The target is an Hpt domain-containing protein.

Target sequence: MPDSIPIIDSSAVENLRALGDNDGGAFLREILGIYFADMPARLRELRERLAEGDQSGFTRAAHTIKGSSANVGAARVRAMAEEIEVRSRTSPIKELAGEVERLADLFDEARRELSGEMGEGKS

Starting nanobody, numbered sequentially along the chain: QVQLQESGGGLVQPGGSLRLSCAASGLISRILSMSWYRQAPGKERELVATTNLVTRTTQYADSVKGRFTISRDNAKNTVSLQMNSLKPEDTAVYYCNLKVLDDGIAYQYWGQGTQVTVSS

Here is the predicted structure of the unmutated complex.
Amino acid sequence: MPDSIPIIDSSAVENLRALGDNDGGAFLREILGIYFADMPARLRELRERLAEGDQSGFTRAAHTIKGSSANVGAARVRAMAEEIEVRSRTSPIKELAGEVERLADLFDEARRELSGEMGEGKS
Amino acid sequence: QVQLQESGGGLVQPGGSLRLSCAASGLISRILSMSWYRQAPGKERELVATTNLVTRTTQYADSVKGRFTISRDNAKNTVSLQMNSLKPEDTAVYYCNLKVLDDGIAYQYWGQGTQVTVSS
């Protein structure tokens, strides 16, 4: 995954911020909070499908992570989830264990950066 | 999947009143806000009034403050706009807007609009 991808897709974040009509970032904070709360379970599912050798379940789990990450502007997470999804269609998923752990690390990075966007009156 | 239907527009003399209503139907997830926007010919759509359910606040455009009142009926998924002391400058198409949250994703829905004409 190239490090040239920004951690955050600014246009996605600004679209969520704009939904609130100058509400001080309330809608953005609500939507990001749900993403942060849900992602640990989605990563756990991905790891479980990997351990079980469930290739179709693994591909679907990666697809879900890709979509939710695009929604909130977690650009590196989206890109890695896309790579995982694409490769899972043509390679044994056991070969993707490293990428799954990198995906978890990228989520921690995105959470830190996106948490900075959640401040009321964000600058 | 969600449909919004505005009603209550029309022609009114300056100083008159109208009450707009917007009924939402279909499968409605968690509501984030219910709002009224308007668009006059040659102008961009502007927010008129909103009830924000995340912040539990109501906001009005400065140009309508004190003259317009937004209200909602939770049981019927209906939002209304009482417009008093109407001015020619209030002439516009008025649109209902609903923002919802479904499975972590925000969606917006717009009504077809209802014409309000304030004729001197």

All structures and binding effects described here are computed, not measured.

The first round changes the binder's valine 54 to leucine in CDR2 and alanine 106 to leucine in CDR3. Val54 rests on target Ala26 and Phe27, while Ala106 grazes target Leu19 and Ile31. For this variant, predicted affinity holds roughly steady, so the starting design remains the parent. Leu54 reaches target Phe27, Glu30 and Ile31, but Leu106 makes little contact, and binder Arg30 loses its salt bridge to Glu30. Gains and losses may cancel.

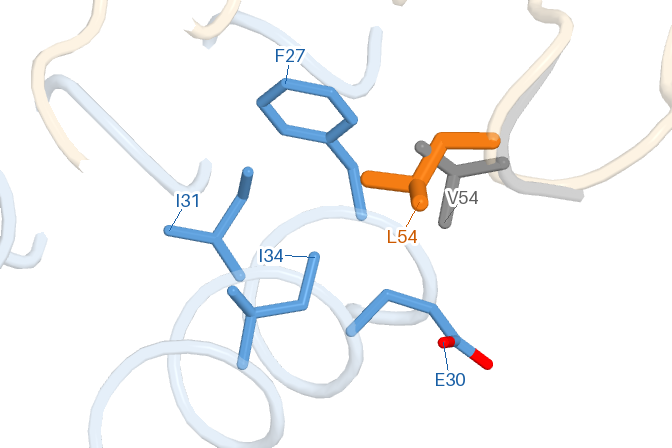
Valine 54 to leucine beside target Phe27, Glu30 and Ile31, with the old side chain gray, the new orange and target residues blue. In every panel, a dashed line is a polar contact in that particular model; the discussion ignores those that don't recur across predictions.

Next come asparagine 52 to arginine, valine 54 to lysine and alanine 106 to valine. Asn52, in CDR2, shares target Phe27 with Val54; Ala106 makes only glancing contact. This variant is predicted to bind better and becomes the parent. Arg52 keeps the Phe27 contact, forms a salt bridge with target Asp23 and hydrogen-bonds to the backbone of target Gly20. Val106 settles against target Phe27 and Ile31, its backbone bonding to target Asn71, while Lys54 just brushes target Glu30. Charge pairing and snugger hydrophobic packing plausibly both contribute.

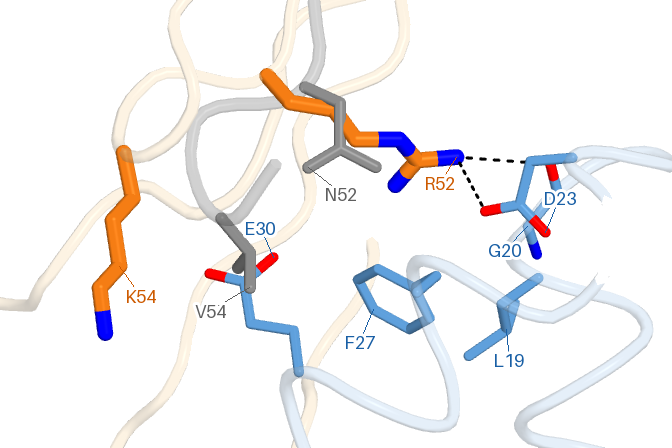
Asparagine 52 to arginine and valine 54 to lysine, with target Gly20, Asp23, Phe27 and Glu30.

In CDR3, aspartate 103 to serine accompanies isoleucine 105 to threonine. Asp103 forms a salt bridge with target Arg42 and a hydrogen bond with target Thr64; Ile105 lies against target Gly67. The prediction is reduced binding, and the parent stays. Both replacements only skim the target, suggesting that they are too short to maintain those interactions.

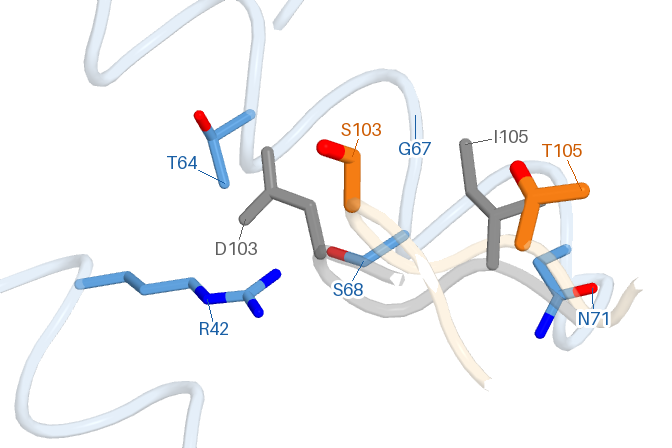
Aspartate 103 to serine and isoleucine 105 to threonine, with target Arg42, Thr64 and Gly67.

The next round tries glycine 104 to tyrosine and isoleucine 105 to alanine. Gly104's backbone hydrogen-bonds to target Asn71, and Ile105 covers target Gly67. In the model, the pair underperforms the parent. Tyr104 meets target Gly67 and Ser68, but Ala105 hardly reaches the target, and binder positions 104 and 106 lose their backbone bonds to Asn71. Glycine may permit a loop shape that larger residues resist.

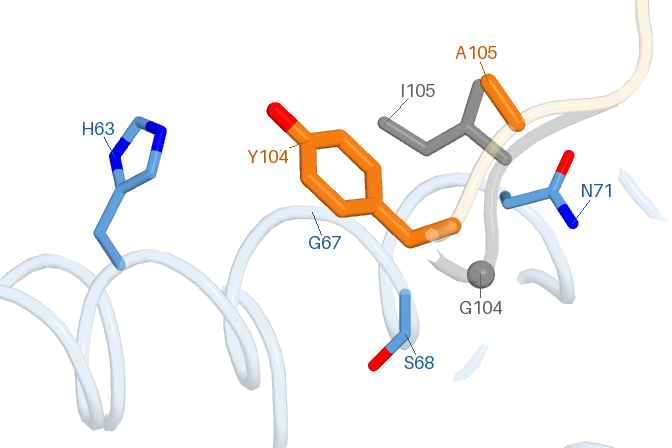
Glycine 104 to tyrosine and isoleucine 105 to alanine, with target Gly67, Ser68 and Asn71.

Leucine 32 to tyrosine, in CDR1, comes with valine 106 to alanine. Both old residues press on target Phe27 and Ile31. Following these changes, the nanobody is expected to bind far more weakly, and it cannot be placed reliably. The starting design accommodates Ala106, so crowding by tyrosine is a suspect, though its effect is not isolated.

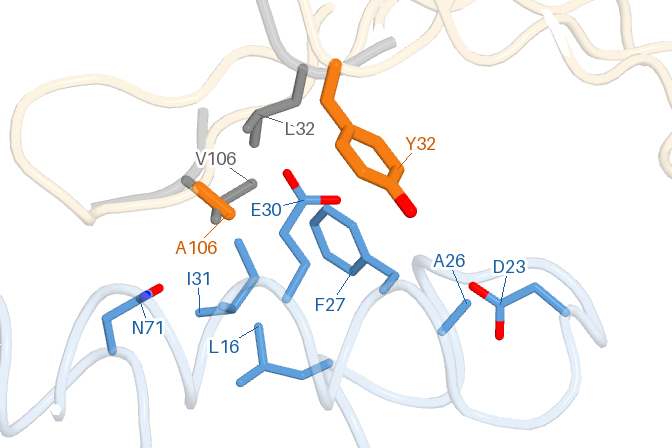
Leucine 32 to tyrosine and valine 106 to alanine, with target Phe27 and Ile31.

Threonine 55 to aspartate in CDR2 and aspartate 102 to arginine in CDR3 alter residues with no lasting target contact. When they are modeled, the complex is stabilized, and both enter the parent. Neither new residue engages the target. Elsewhere, binder Lys54 now leans on target Glu30, and binder Asp103 loses its packing against target Thr64. These contacts do not clearly explain the gain.

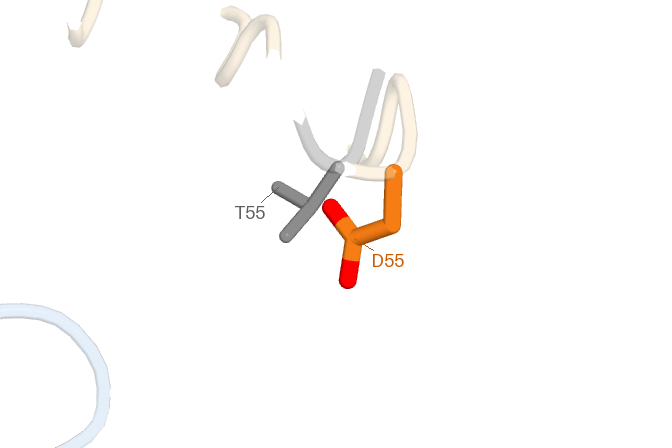
Threonine 55 to aspartate, with no target residue near enough to draw.

Another round combines arginine 52 to serine, glycine 104 to proline and isoleucine 105 to leucine. In this parent, Arg52 only grazes target Phe27 and Glu30, Gly104 bonds to target Asn71, and Ile105 touches target Gly67 and Asn71. Predicted affinity declines sharply, and no dependable bound structure emerges. Proline's rigid backbone could distort CDR3, and serine removes a positive charge near acidic target residues.

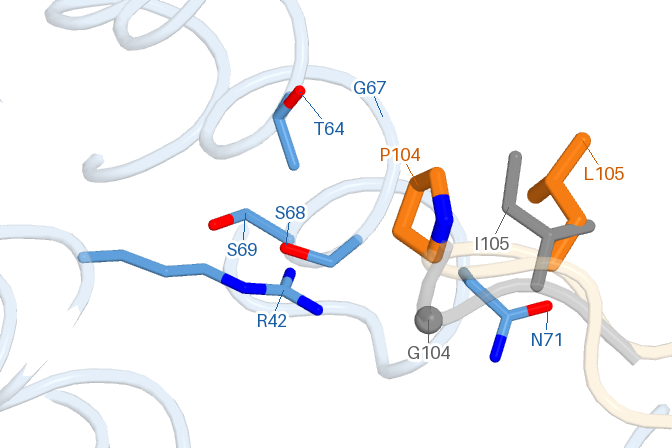
Glycine 104 to proline and isoleucine 105 to leucine, overlaid on the parent's pose near target Gly67 and Asn71.

Lysine 99 to methionine and leucine 101 to valine both fall in CDR3. Lys99 lies along target Leu19 and Phe27, and Leu101 against target Ile34. This variant is predicted to bind worse and is dropped. Met99 touches target Leu16 and Phe27, and Val101 keeps Ile34, but the nanobody shifts and its framework Tyr37 loses a hydrogen bond to target Asp21. New framework packing around target Leu19 apparently fails to compensate.

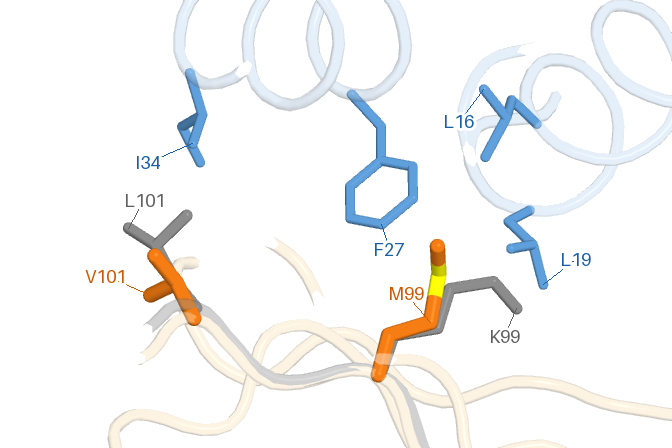
Lysine 99 to methionine and leucine 101 to valine, with target Leu16, Leu19, Phe27 and Ile34.

Next are arginine 52 to proline, leucine 101 to phenylalanine and aspartate 103 to threonine. Leu101 contacts target Ile34, while Arg52 lightly touches target Phe27 and Glu30, and Asp103 skims target Arg42 and Ser68. The prediction is greatly reduced binding, with no trustworthy placement. Proline may strain CDR2, or phenylalanine may crowd Ile34; the causes cannot be separated.

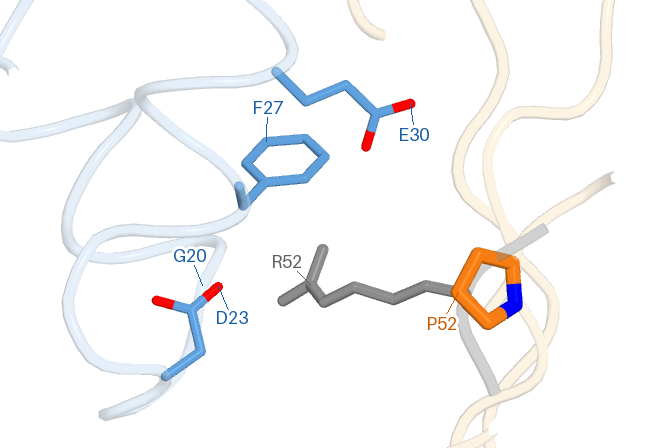
Arginine 52 to proline, with target Asp23, Phe27 and Glu30.

Leucine 53 to valine and arginine 56 to glycine shrink CDR2 residues that make no consistent target contact. Computationally, this pair outperforms the parent and is carried forward. Val53 and Gly56 also stay off the target, so contacts offer no explanation. An indirect effect on loop shape is possible.

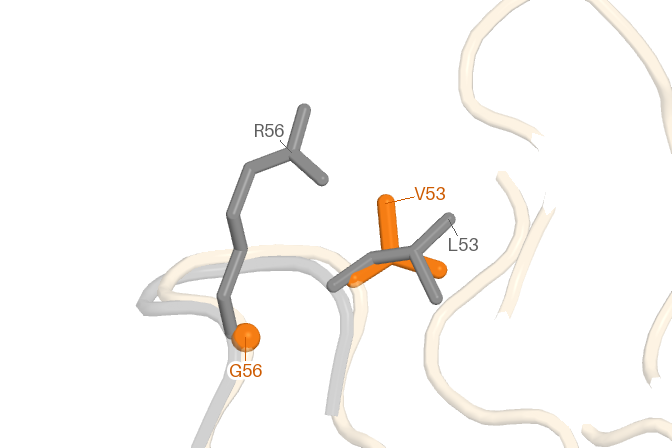
Leucine 53 to valine and arginine 56 to glycine, with no target residue within drawing range.

The following round brings arginine 52 to phenylalanine, lysine 54 to methionine and lysine 99 to leucine. Arg52 here pairs with target Asp23, Lys54 rests on target Glu30, and Lys99 on target Leu19 and Phe27. After these changes, modeled binding is much weaker, and the bound arrangement is uncertain. Each change removes a positive charge, which probably suits this acidic stretch of the target poorly.

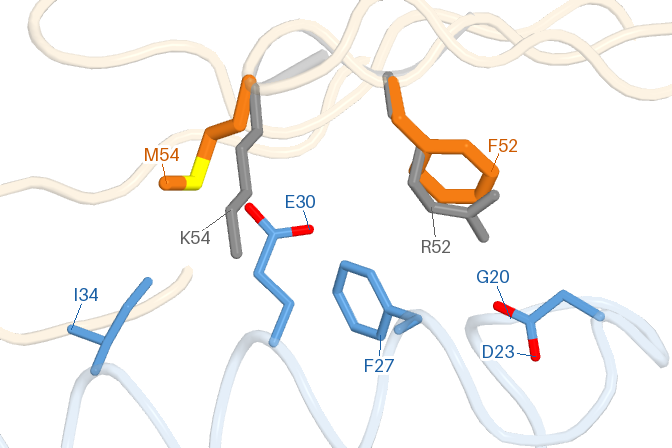
Arginine 52 to phenylalanine and lysine 54 to methionine, overlaid on the parent's pose near target Asp23 and Glu30.

Leucine 32 to aspartate is paired with lysine 54 to glycine. Leu32 sits on target Phe27 and Ile31, and Lys54 on target Glu30. When the pair is modeled, the complex is strongly destabilized and has no reliable geometry. Burying aspartate against a hydrophobic patch is likely costly, and glycine leaves no side chain to meet Glu30.

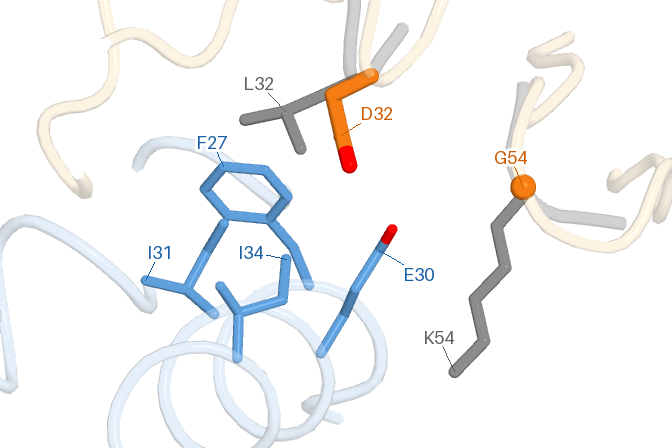
Leucine 32 to aspartate and lysine 54 to glycine, with target Phe27, Glu30 and Ile31.

Leucine 101 to tyrosine and glycine 104 to asparagine replace residues contacting target Ile34 and Asn71, respectively. For this variant, computed affinity falls steeply. Tyr101 retains Ile34, and Asn104 hydrogen-bonds to target Arg42 and touches target Ser68. However, both backbone bonds to Asn71 disappear, and binder Ile105 leaves target Gly67, suggesting that the loop no longer seats well.

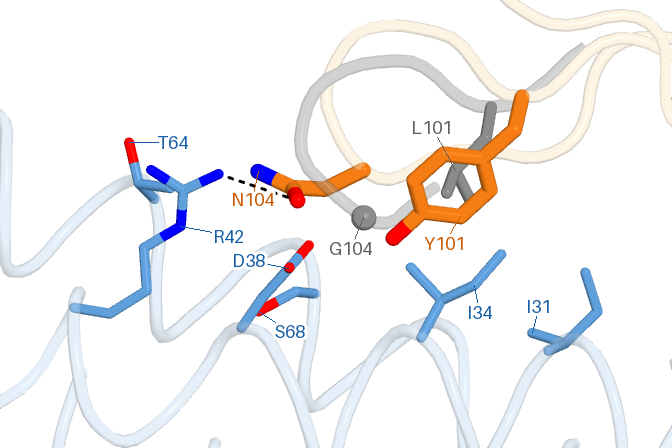
Leucine 101 to tyrosine and glycine 104 to asparagine, with target Ile34, Arg42 and Ser68.

Arginine 52 to tryptophan arrives with isoleucine 105 to tyrosine and valine 106 to asparagine. Arg52 pairs with target Asp23, Ile105 covers target Gly67, and Val106 engages target Phe27, Ile31 and Asn71. This variant is predicted to bind far worse, without a convincing docked position. Losing a salt bridge and putting a polar amide against hydrophobic residues could both hurt.

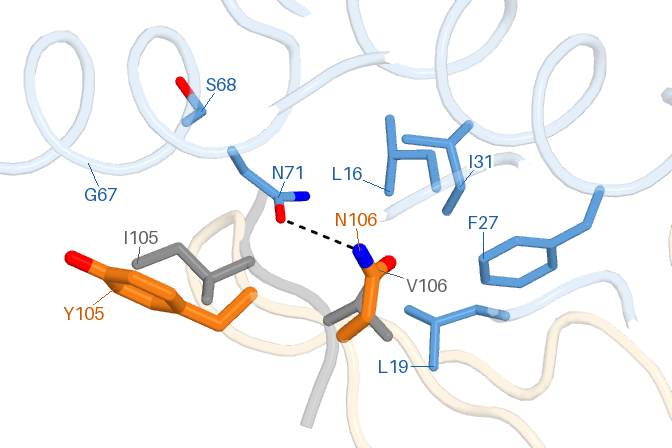
Isoleucine 105 to tyrosine and valine 106 to asparagine, with target Phe27, Ile31, Gly67 and Asn71.

Aspartate 103 to tyrosine joins glycine 104 to asparagine. Asp103 brushes target Arg42, Thr64 and Ser68, while Gly104 bonds to target Asn71. The prediction is a large loss of binding, so the parent stands. Tyr103 finds no stable partner. Asn104 keeps the backbone bond and adds a hydrogen bond to target Asp38, yet binder Ile105 again leaves target Gly67, and binder Val106 loses its bond to Asn71. The recurrence points to Asn104 disturbing its neighbors, although it is never tested alone.

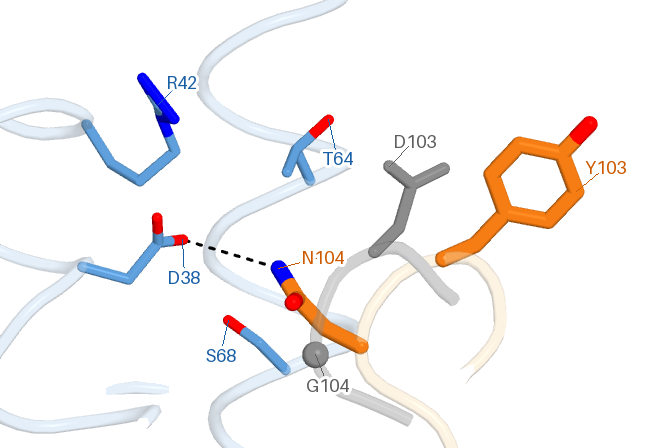
Aspartate 103 to tyrosine and glycine 104 to asparagine, with target Asp38, Arg42 and Ser68.

The best design, predicted to bind far better than the start, carries Arg52, Val53, Lys54, Asp55, Gly56, Arg102 and Val106: QVQLQESGGGLVQPGGSLRLSCAASGLISRILSMSWYRQAPGKERELVATTRVKDGTTQYADSVKGRFTISRDNAKNTVSLQMNSLKPEDTAVYYCNLKVLRDGIVYQYWGQGTQVTVSS

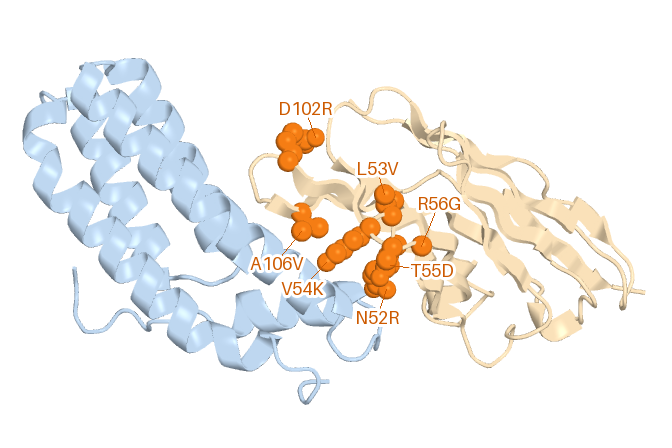
The final complex, with the target pale blue, the binder pale orange and side chains that differ from the start as orange spheres.

Against this target, the predictions favor modest aliphatic side chains over the hydrophobic patch: binder Leu32 and Val106 on target Phe27 and Ile31, and binder Leu101 on target Ile34. Alongside it, they favor positive charge, with binder Arg52 at target Asp23, Lys54 at target Glu30, and Lys99 lying across target Leu19 and Phe27. The binder's Tyr37 and Gln59 supply hydrogen bonds to target Asp21, which binder Leu47 also touches. In CDR3, the preferred arrangement is Gly104 and Val106 bonding through their backbones to target Asn71, with Ile105 covering target Gly67.

The predictions disfavor variants that strip those positive charges, put aspartate or tyrosine at binder position 32, or replace binder Gly104, even when new contacts appear. They also reward some changes outside the contact surface, for unclear reasons. Because every round combines changes, each preference for a single residue remains an inference.